Mutational analysis of a minibinder against an HPt domain

The target was an HPt domain-containing protein from Hyphomicrobiales.

Target sequence: MRDGGDVDCEAVRRDAARPLGGDGRPLDFAHLDRMTFGSRDLQHEVLGMFLAQSQALLDRIRSSADGDSGRRAAHTLKGSARGIGAFRVARLAEAVEMAERVPGDAAHLFGELTAAVEAVDRVIRQELGNRA

Starting minibinder sequence: MSEEERREIRRALLKSIISDLREALIFLREYAKNKEDGKPVNDSDLESVIRFYLRAKFFYPFNADDLFDDDNEDLEEEFEELLDEIKELLEKLR

In silico complex, binder last:
């Protein structure tokens, strides 16, 4: 949709940040199952790896004064999230990576990215262990 | 430890990771060929390769700030190319 200049900037960014193929869930478990060839042990290992690193990547994004370290952290988070099927996180990380050129939007996008990562981390914690 | 020694250790680590990614790519190409030819394949070995690939993707970019020195630009490019090629093969194999 390219209606031009009357489009609300927040609505455009919210639409661009939606998961492309998802039903709105934080993780696409069908994607995760395909990537891990049905191995539950490998699923748990890759989810554990994401959980172990996600907050440190967010901290690096938040604390990067020059933007370059934050951009690289956002790039890493984007790839990692796509790998496990966290597609909303991947889209928001891409938006944060690109927003280095538009300073006014970075804080808002980072807030949305943080919330999306926390939603994924919560689902991962459910999957990995509190029920075992 | 000096900055130069630290840089050399990180470069050696990057070379080791790249060597392992090259071996993973060789394995995946043979796996794909055997599967296409109807030959038996080893899913346990595939799982090990996927685990290594995902560890390289998650772990090493997170710790890679020092790997982006001018001296390592060629290795960084190869690292990213290997990851992309492995990703494409894994997607075709599912």
């Amino acid at each position: 949709m390219r209606d031009g200049g009357d489009v609300d900037c927040e609505a455009v960014r919210r639409d661009a940040a939606r998961p492309l193929g998802g039903d709105g869930r934080p993780l696409d478990f069908a994607h995760l199952d395909r990537m891990t060839f049905g191995s539950r042990d490998l699923q748990h290992e890759v989810l554990g790896m994401f959980l172990a690193q996600s907050q440190a990547l967010l901290d690096r994004i938040r604390s990067s004064a020059d933007g370059d370290s934050g951009r690289r952290a956002a790039h890493t988070l984007k790839g990692s999230a796509r790998g496990i099927g966290a597609f909303r996180v991947a889209r928001l990380a891409e938006a944060v990576e690109m927003a280095e050129r538009v300073p006014g939007d970075a804080a808002h996008l980072f807030g949305e990215l943080t919330a999306a990562v926390e939603a994924v981390d919560r689902v991962i914690r459910q999957e990995l262990g509190n029920r075992a | 430890m000096s900055e130069e020694e630290r840089r050399e250790i990180r470069r050696a680590l990057l070379k080791s990771i790249i060597s392992d990614l090259r071996e993973a790519l060789i394995f995946l190409r043979e796996y794909a060929k055997n599967k296409e030819d109807g030959k038996p394949v080893n899913d346990s070995d595939l799982e090990s390769v996927i685990r290594f690939y995902l560890r390289a993707k998650f772990f090493y970019p997170f710790n890679a700030d020092d790997l982006f020195d001018d001296d390592n630009e060629d290795l960084e490019e190869e690292f990213e190319e290997l990851l992309d090629e492995i990703k494409e093969l894994l997607e075709k194999l599912r």

All structures and binding effects described here were predicted by computation, and none was measured.

The mutant R51Y+L54A+R94K had weaker predicted binding than the starting design, which remained the parent sequence, the best design so far. In the parent's second helix, Arg51 formed a salt bridge with target Glu45 and Leu54 lay against target Val46; near the other end of the chain, Arg94 met target Arg34 and Phe37. The mutant could not be placed reliably, so a lost charge pair and reduced packing were only possible explanations.

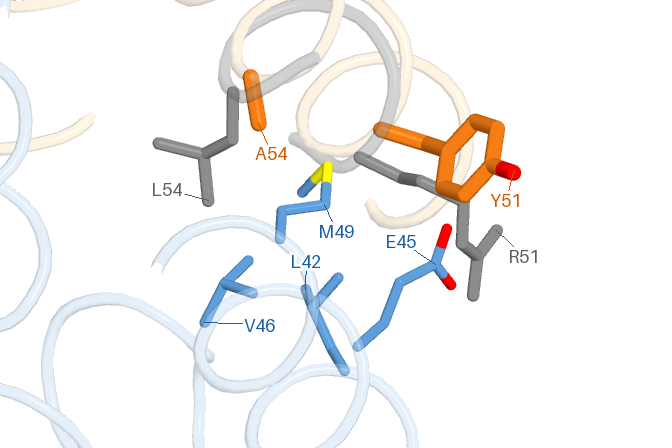
R51Y and L54A, overlaid on the parent's pose near target Leu42, Glu45, Val46 and Met49, with old side chains gray, new ones orange and target residues blue. Only one of the repeated predictions is pictured each time, with dashes for its possible hydrogen bonds; a bond that most other predictions lack is treated as absent in the text.

Predicted binding was weaker for F58V+F59Q+F62L+D65G, which was discarded. Binder Phe58 had rested on target Met49, Ser80 and Ile84, Phe62 on target Ala56 and Leu57, and Asp65 had paired with target Arg60. Removing three aromatic rings and a charge may have cost too much contact, although no dependable model of the complex emerged.

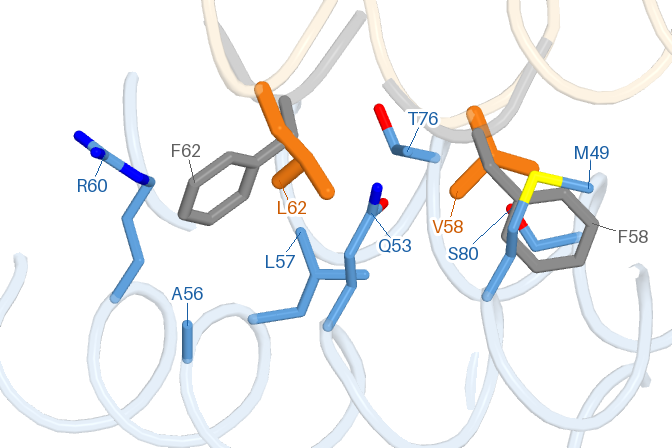
F58V and F62L, overlaid on the parent's pose near target Met49, Ala56, Leu57 and Ser80.

I50V+F62E strengthened predicted binding and became the parent sequence. Binder Val50 kept the contacts that isoleucine had made with target Phe37 and Leu42. In the loop, Glu62 gave up the ring's packing and only grazed target Gln53, Arg60 and Thr76. These contacts did not explain the gain.

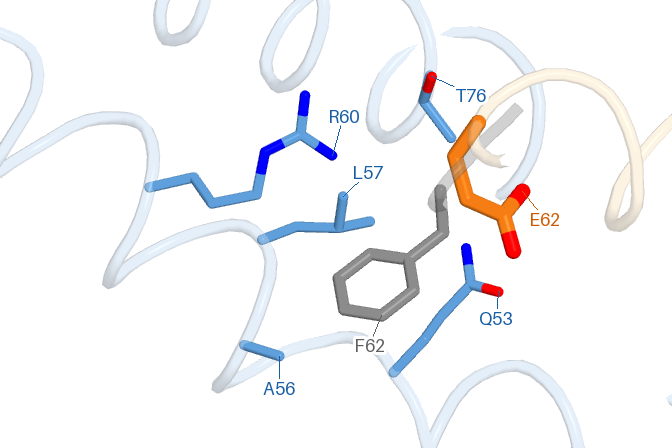
F62E beside target Gln53, Ala56, Leu57, Arg60 and Thr76.

With E47L+L54F+K87Y, predicted binding was stronger, and all three mutations were kept. Binder Leu47 replaced a hydrogen bond to target Ser39 with packing. Phe54 retained target Met35 and Val46 while reaching Gly83, whose lack of a side chain can leave room for a ring. Tyr87, in the fourth helix, met target Met35 where lysine had made no lasting contact. Together they probably buried more nonpolar surface.

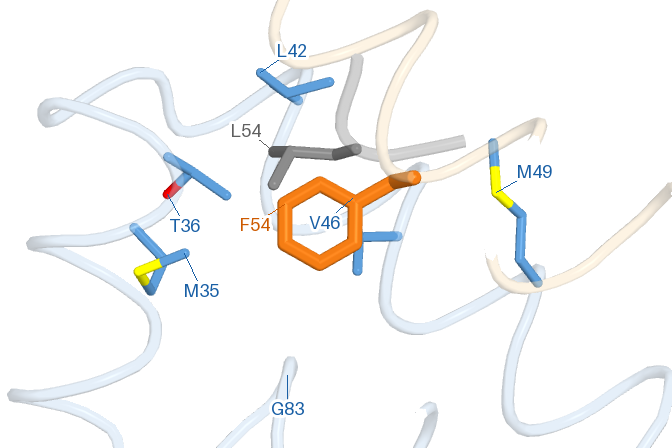
L54F among target Met35, Val46, Met49 and Gly83.

F59S+R94L left predicted binding about the same and was not adopted. Binder Ser59 lost a marginal contact with target Gln53. Leu94 removed a positive charge beside target Arg34 and added packing on Met35, but lost contacts at binder Leu47, Val50 and Arg51 may have offset these changes.

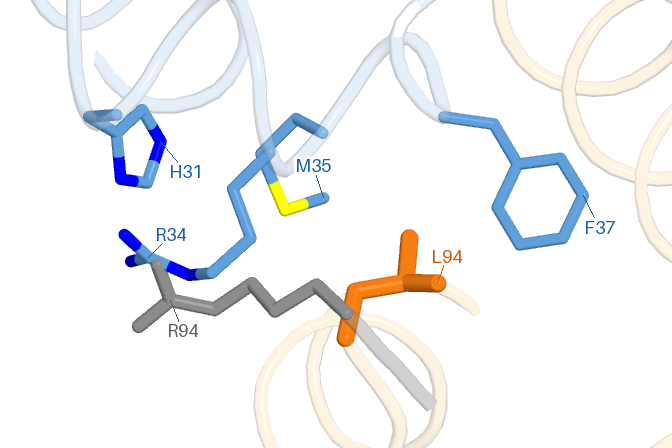
R94L near target His31, Arg34, Met35 and Phe37.

The mutant F54I+P61L+E62K showed weaker predicted binding and was set aside. Binder Ile54 touched target Met35, Leu42 and Val46 but no longer Gly83. Leu61 made a backbone hydrogen bond to target Thr76, where proline had packed, and Lys62 only brushed target Gln53. The binder shifted, and its Tyr87 left target Met35. Losing the ring at position 54 was one plausible cause, but was not tested alone.

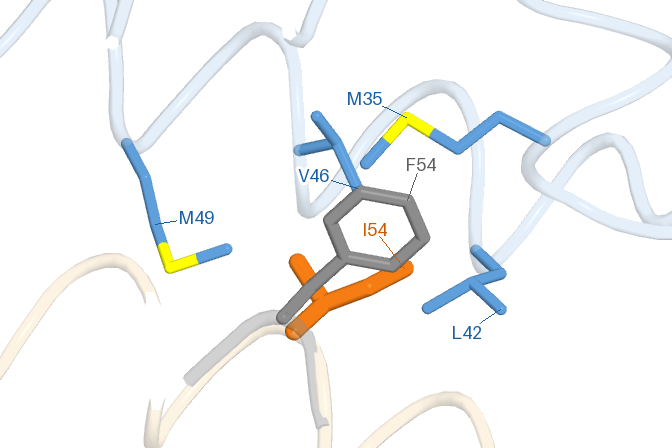
F54I near target Met35, Leu42, Val46 and Met49, with the parent overlaid on the mutant's pose.

E76Y made little difference to predicted binding, so the parent sequence stood. The binder's fourth helix lost a salt bridge to target Arg72 and gained a faint contact with His75, while binder Tyr87 reached target Arg82. The salt bridge was apparently replaceable.

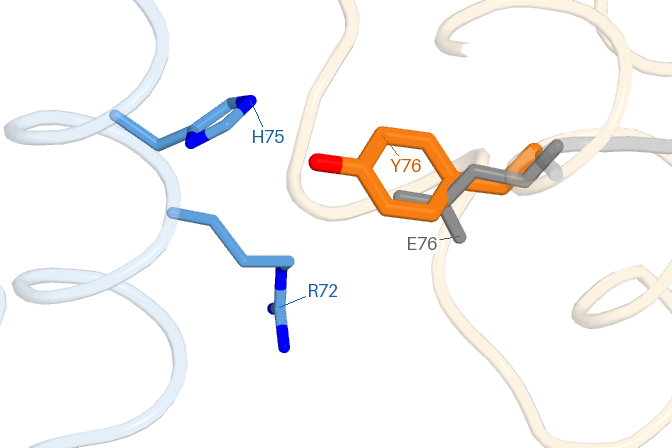
E76Y beside target Arg72 and His75.

Stronger predicted binding followed L90I+R94N, and the pair was carried forward. Binder Ile90 packed against target Met35 and Phe37, as leucine had. The terminal Asn94 still touched target Arg34 and Phe37, but replaced a like-charge encounter with a hydrogen bond to the Arg34 backbone. That bond may have distinguished it from the leucine tried earlier, though I90 could have contributed.

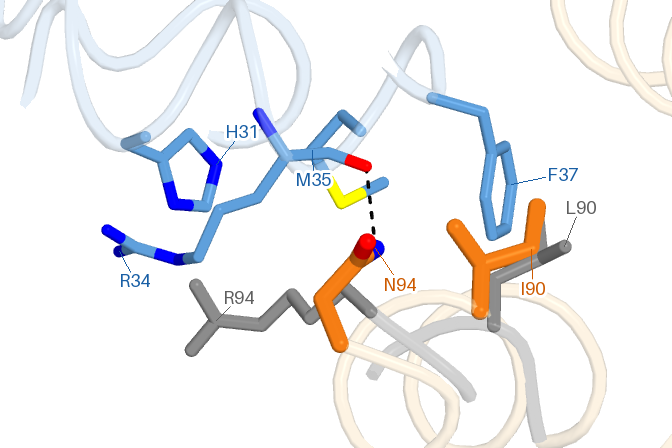
R94N and L90I near target His31, Arg34, Met35 and Phe37.

The single mutation I90G weakened predicted binding and was rejected. Glycine lost target Met35 and scarcely reached Phe37, and binder Phe54 also parted from Met35. Position 90 evidently needed a nonpolar side chain to fill this patch; glycine may also have loosened the helix.

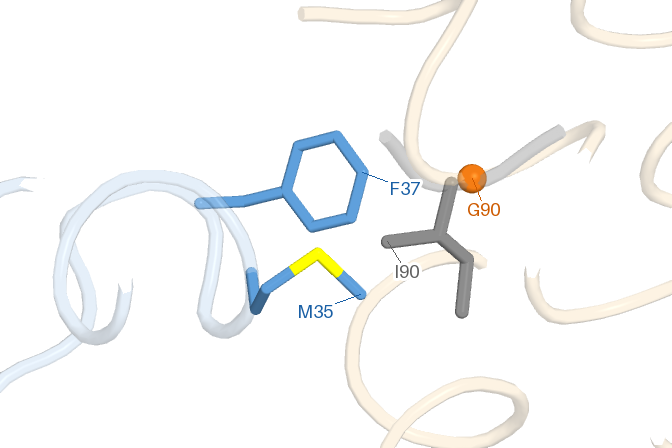
I90G opposite target Met35 and Phe37.

Predicted binding was essentially unchanged by L47E+R55S+K57R, which was not retained. Binder Glu47 restored the hydrogen bond to target Ser39 and touched Leu42. Ser55, like arginine, hardly met target Met49, while Arg57 added target Ser80 to the existing Gly79 contact. The changes were either minor or mutually compensating.

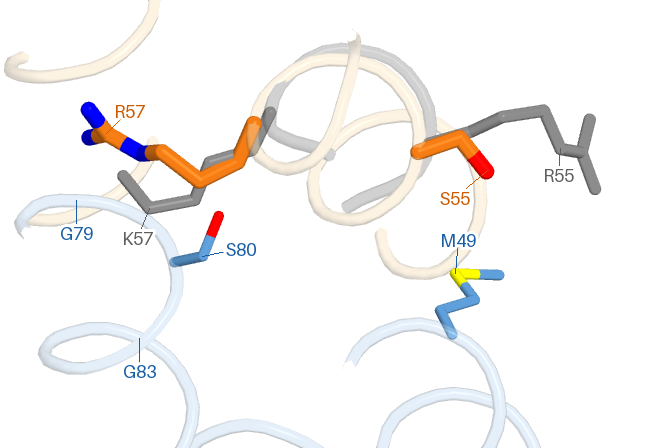
K57R and R55S near target Met49, Gly79, Ser80 and Gly83.

For R55W+F59H, predicted binding matched that of the parent sequence, which stayed in place. Despite its bulk, binder Trp55 only skimmed target Met49, as arginine had. His59 packed on that methionine where phenylalanine had made no consistent contact, without evident benefit.

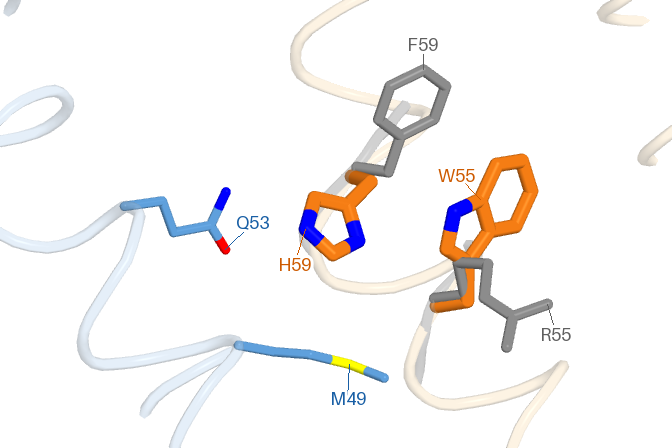
R55W and F59H beside target Met49 and Gln53.

D43R+F58N+E91L gave stronger predicted binding and became the new parent sequence. Binder Arg43 hydrogen-bonded to the backbone of target Phe37, which aspartate had not engaged. Asn58 exchanged broad packing on target Val46, Met49, Phe50, Ser80 and Ile84 for a hydrogen bond to Ser80 and a backbone hydrogen bond to Gln53. Leu91 settled on target Met35, which glutamate had only grazed, and binder Tyr60 gained target Leu57 and Arg60. Polar partners could evidently stand in for the ring, although no single mutation could be credited.

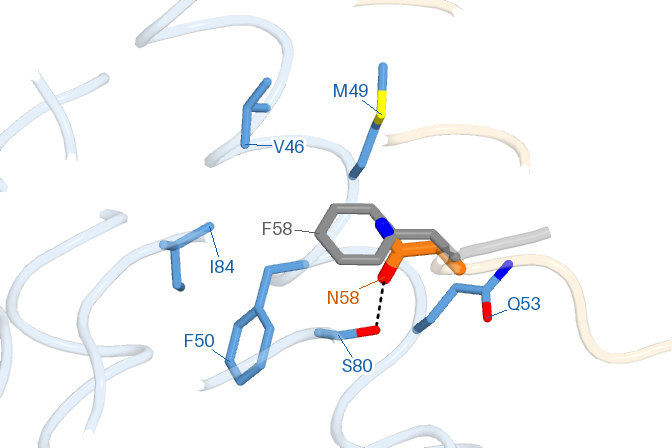
F58N among target Val46, Met49, Phe50, Gln53, Ser80 and Ile84.

R43L+L91G was predicted to bind more weakly and was dropped. Binder Leu43 could not donate a side-chain hydrogen bond to the target Phe37 backbone, and Gly91 lost target Met35. A salt bridge from binder Arg55 to target Glu45 did not compensate. At least one of the two original side chains therefore seemed to matter.

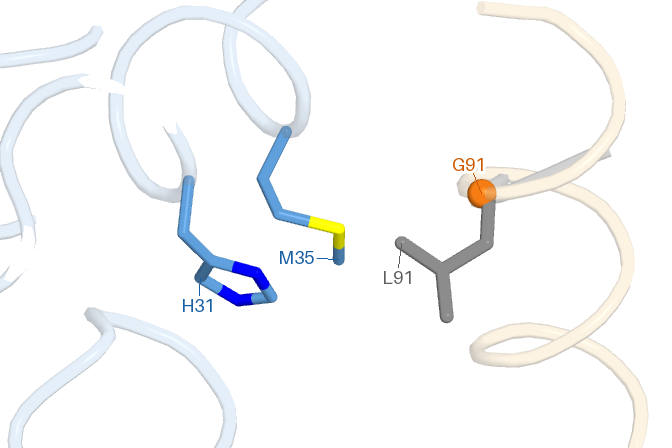
L91G near target His31 and Met35.

On its own, K57L made predicted binding stronger, and it was kept. Binder Lys57 had packed on target Gly79 close to the positive Arg82. Leucine preserved the packing and added a backbone hydrogen bond to target Ser80, while binder Phe54 and Asn58 gained target Met49. Relief of repulsion was a likely reason, consistent with the lack of gain in the mutant carrying arginine here.

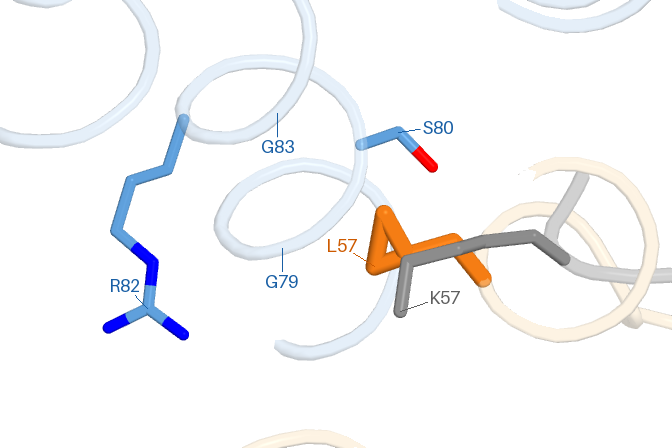
K57L beside target Gly79, Ser80, Arg82 and Gly83.

D65E had no appreciable effect on predicted binding and was not taken up. In the binder's third helix, aspartate had hydrogen-bonded to target Ser69 and paired with Arg72. The longer glutamate paired with target Arg60 instead, apparently an even trade.

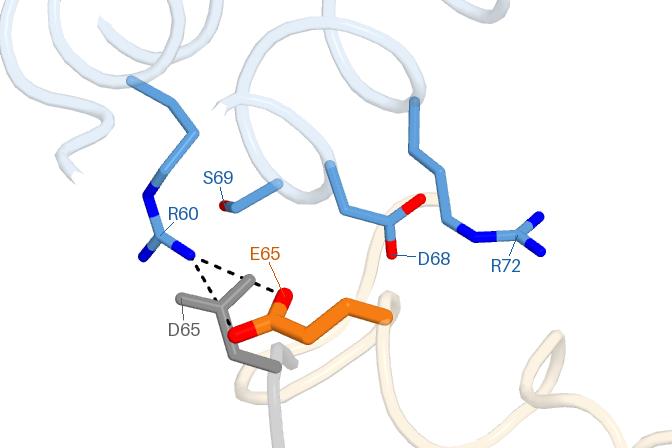
D65E among target Arg60, Asp68, Ser69 and Arg72.

Predicted binding was far weaker for Y53V+F54D+N94Y, so the parent sequence was retained. Binder Tyr53 had lightly touched target Met35, Phe54 had packed among target Met35, Val46, Met49 and Gly83, and Asn94 had bonded to the target Arg34 backbone. Burying a carboxylate in the nonpolar site at position 54 would be costly, but this remained an inference because the mutant's placement was too uncertain to interpret.

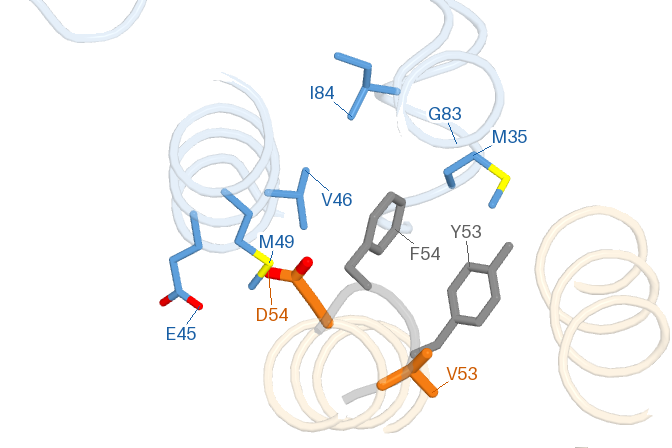
F54D and Y53V, overlaid on the parent's pose near target Met35, Val46, Met49 and Gly83.

D65E+D69G+E76N+Y87M produced stronger predicted binding and was adopted. Binder Glu65 packed on target Asp68 and Ser69 without aspartate's hydrogen bond or salt bridge. Gly69 lost a faint contact with target Arg72, and position 76 remained off the interface. Met87 kept target Met35 and Arg82 but released His31, while binder Leu91 gained target His31 and Arg34 and Tyr53 packed on target Met35. The flexible methionine may have let its neighbors settle closer, although its effect was not isolated.

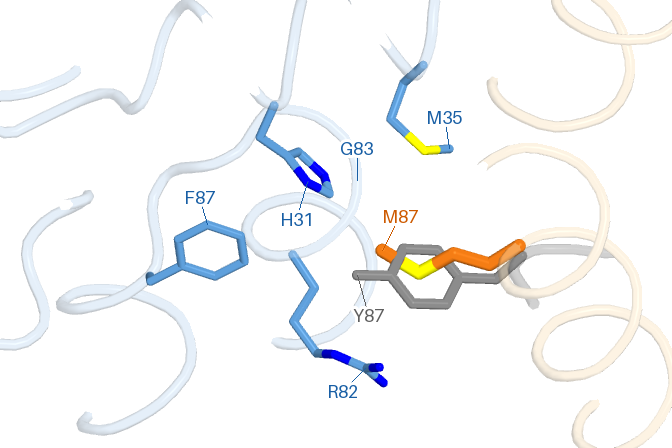
Y87M near target His31, Met35, Arg82, Gly83 and Phe87.

This mutant was the best design overall, with a confidently modelled interface and much stronger predicted binding than the starting design.

Final minibinder sequence: MSEEERREIRRALLKSIISDLREALIFLREYAKNKEDGKPVNRSDLLSVVRFYFRALNFYPENAEDLFGDDNEDLNEEFEELLDEIMELILKLN

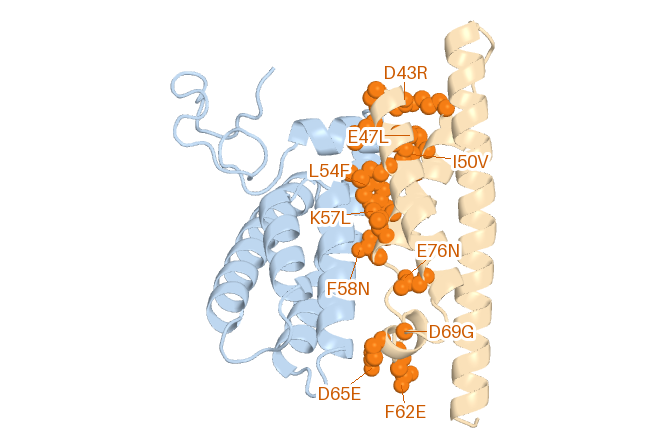
The final complex, with the target pale blue, the binder pale orange and side chains that differ from the start as orange spheres.

Overall, the predictions favored nonpolar coverage of target Met35, Phe37, Leu42 and Val46 by the binder's second and fourth helices. Binder Val50 and the aromatic Phe54 supplied this from one helix, and Met87, Ile90 and Leu91 from the other. They also favored hydrogen-bonding side chains at binder positions 43, 58 and 94, directed toward the target's Phe37 backbone, Ser80 and Arg34 backbone, respectively, and an uncharged leucine at binder position 57 near target Arg82. Binder Arg51 and Glu80 provided salt bridges to target Glu45 and Arg72, though neither was tested alone.

Binder positions 55, 59, 65 and 76 appeared tolerant. The predictions argued against glycine at binder position 90 and against positive charge facing target Arg82. With less certainty, because the mutations came in groups, they also disfavored positive charge beside target Arg34, stripping the contacts from binder positions 43 and 91, and a small, branched or acidic replacement for the ring of binder Phe54.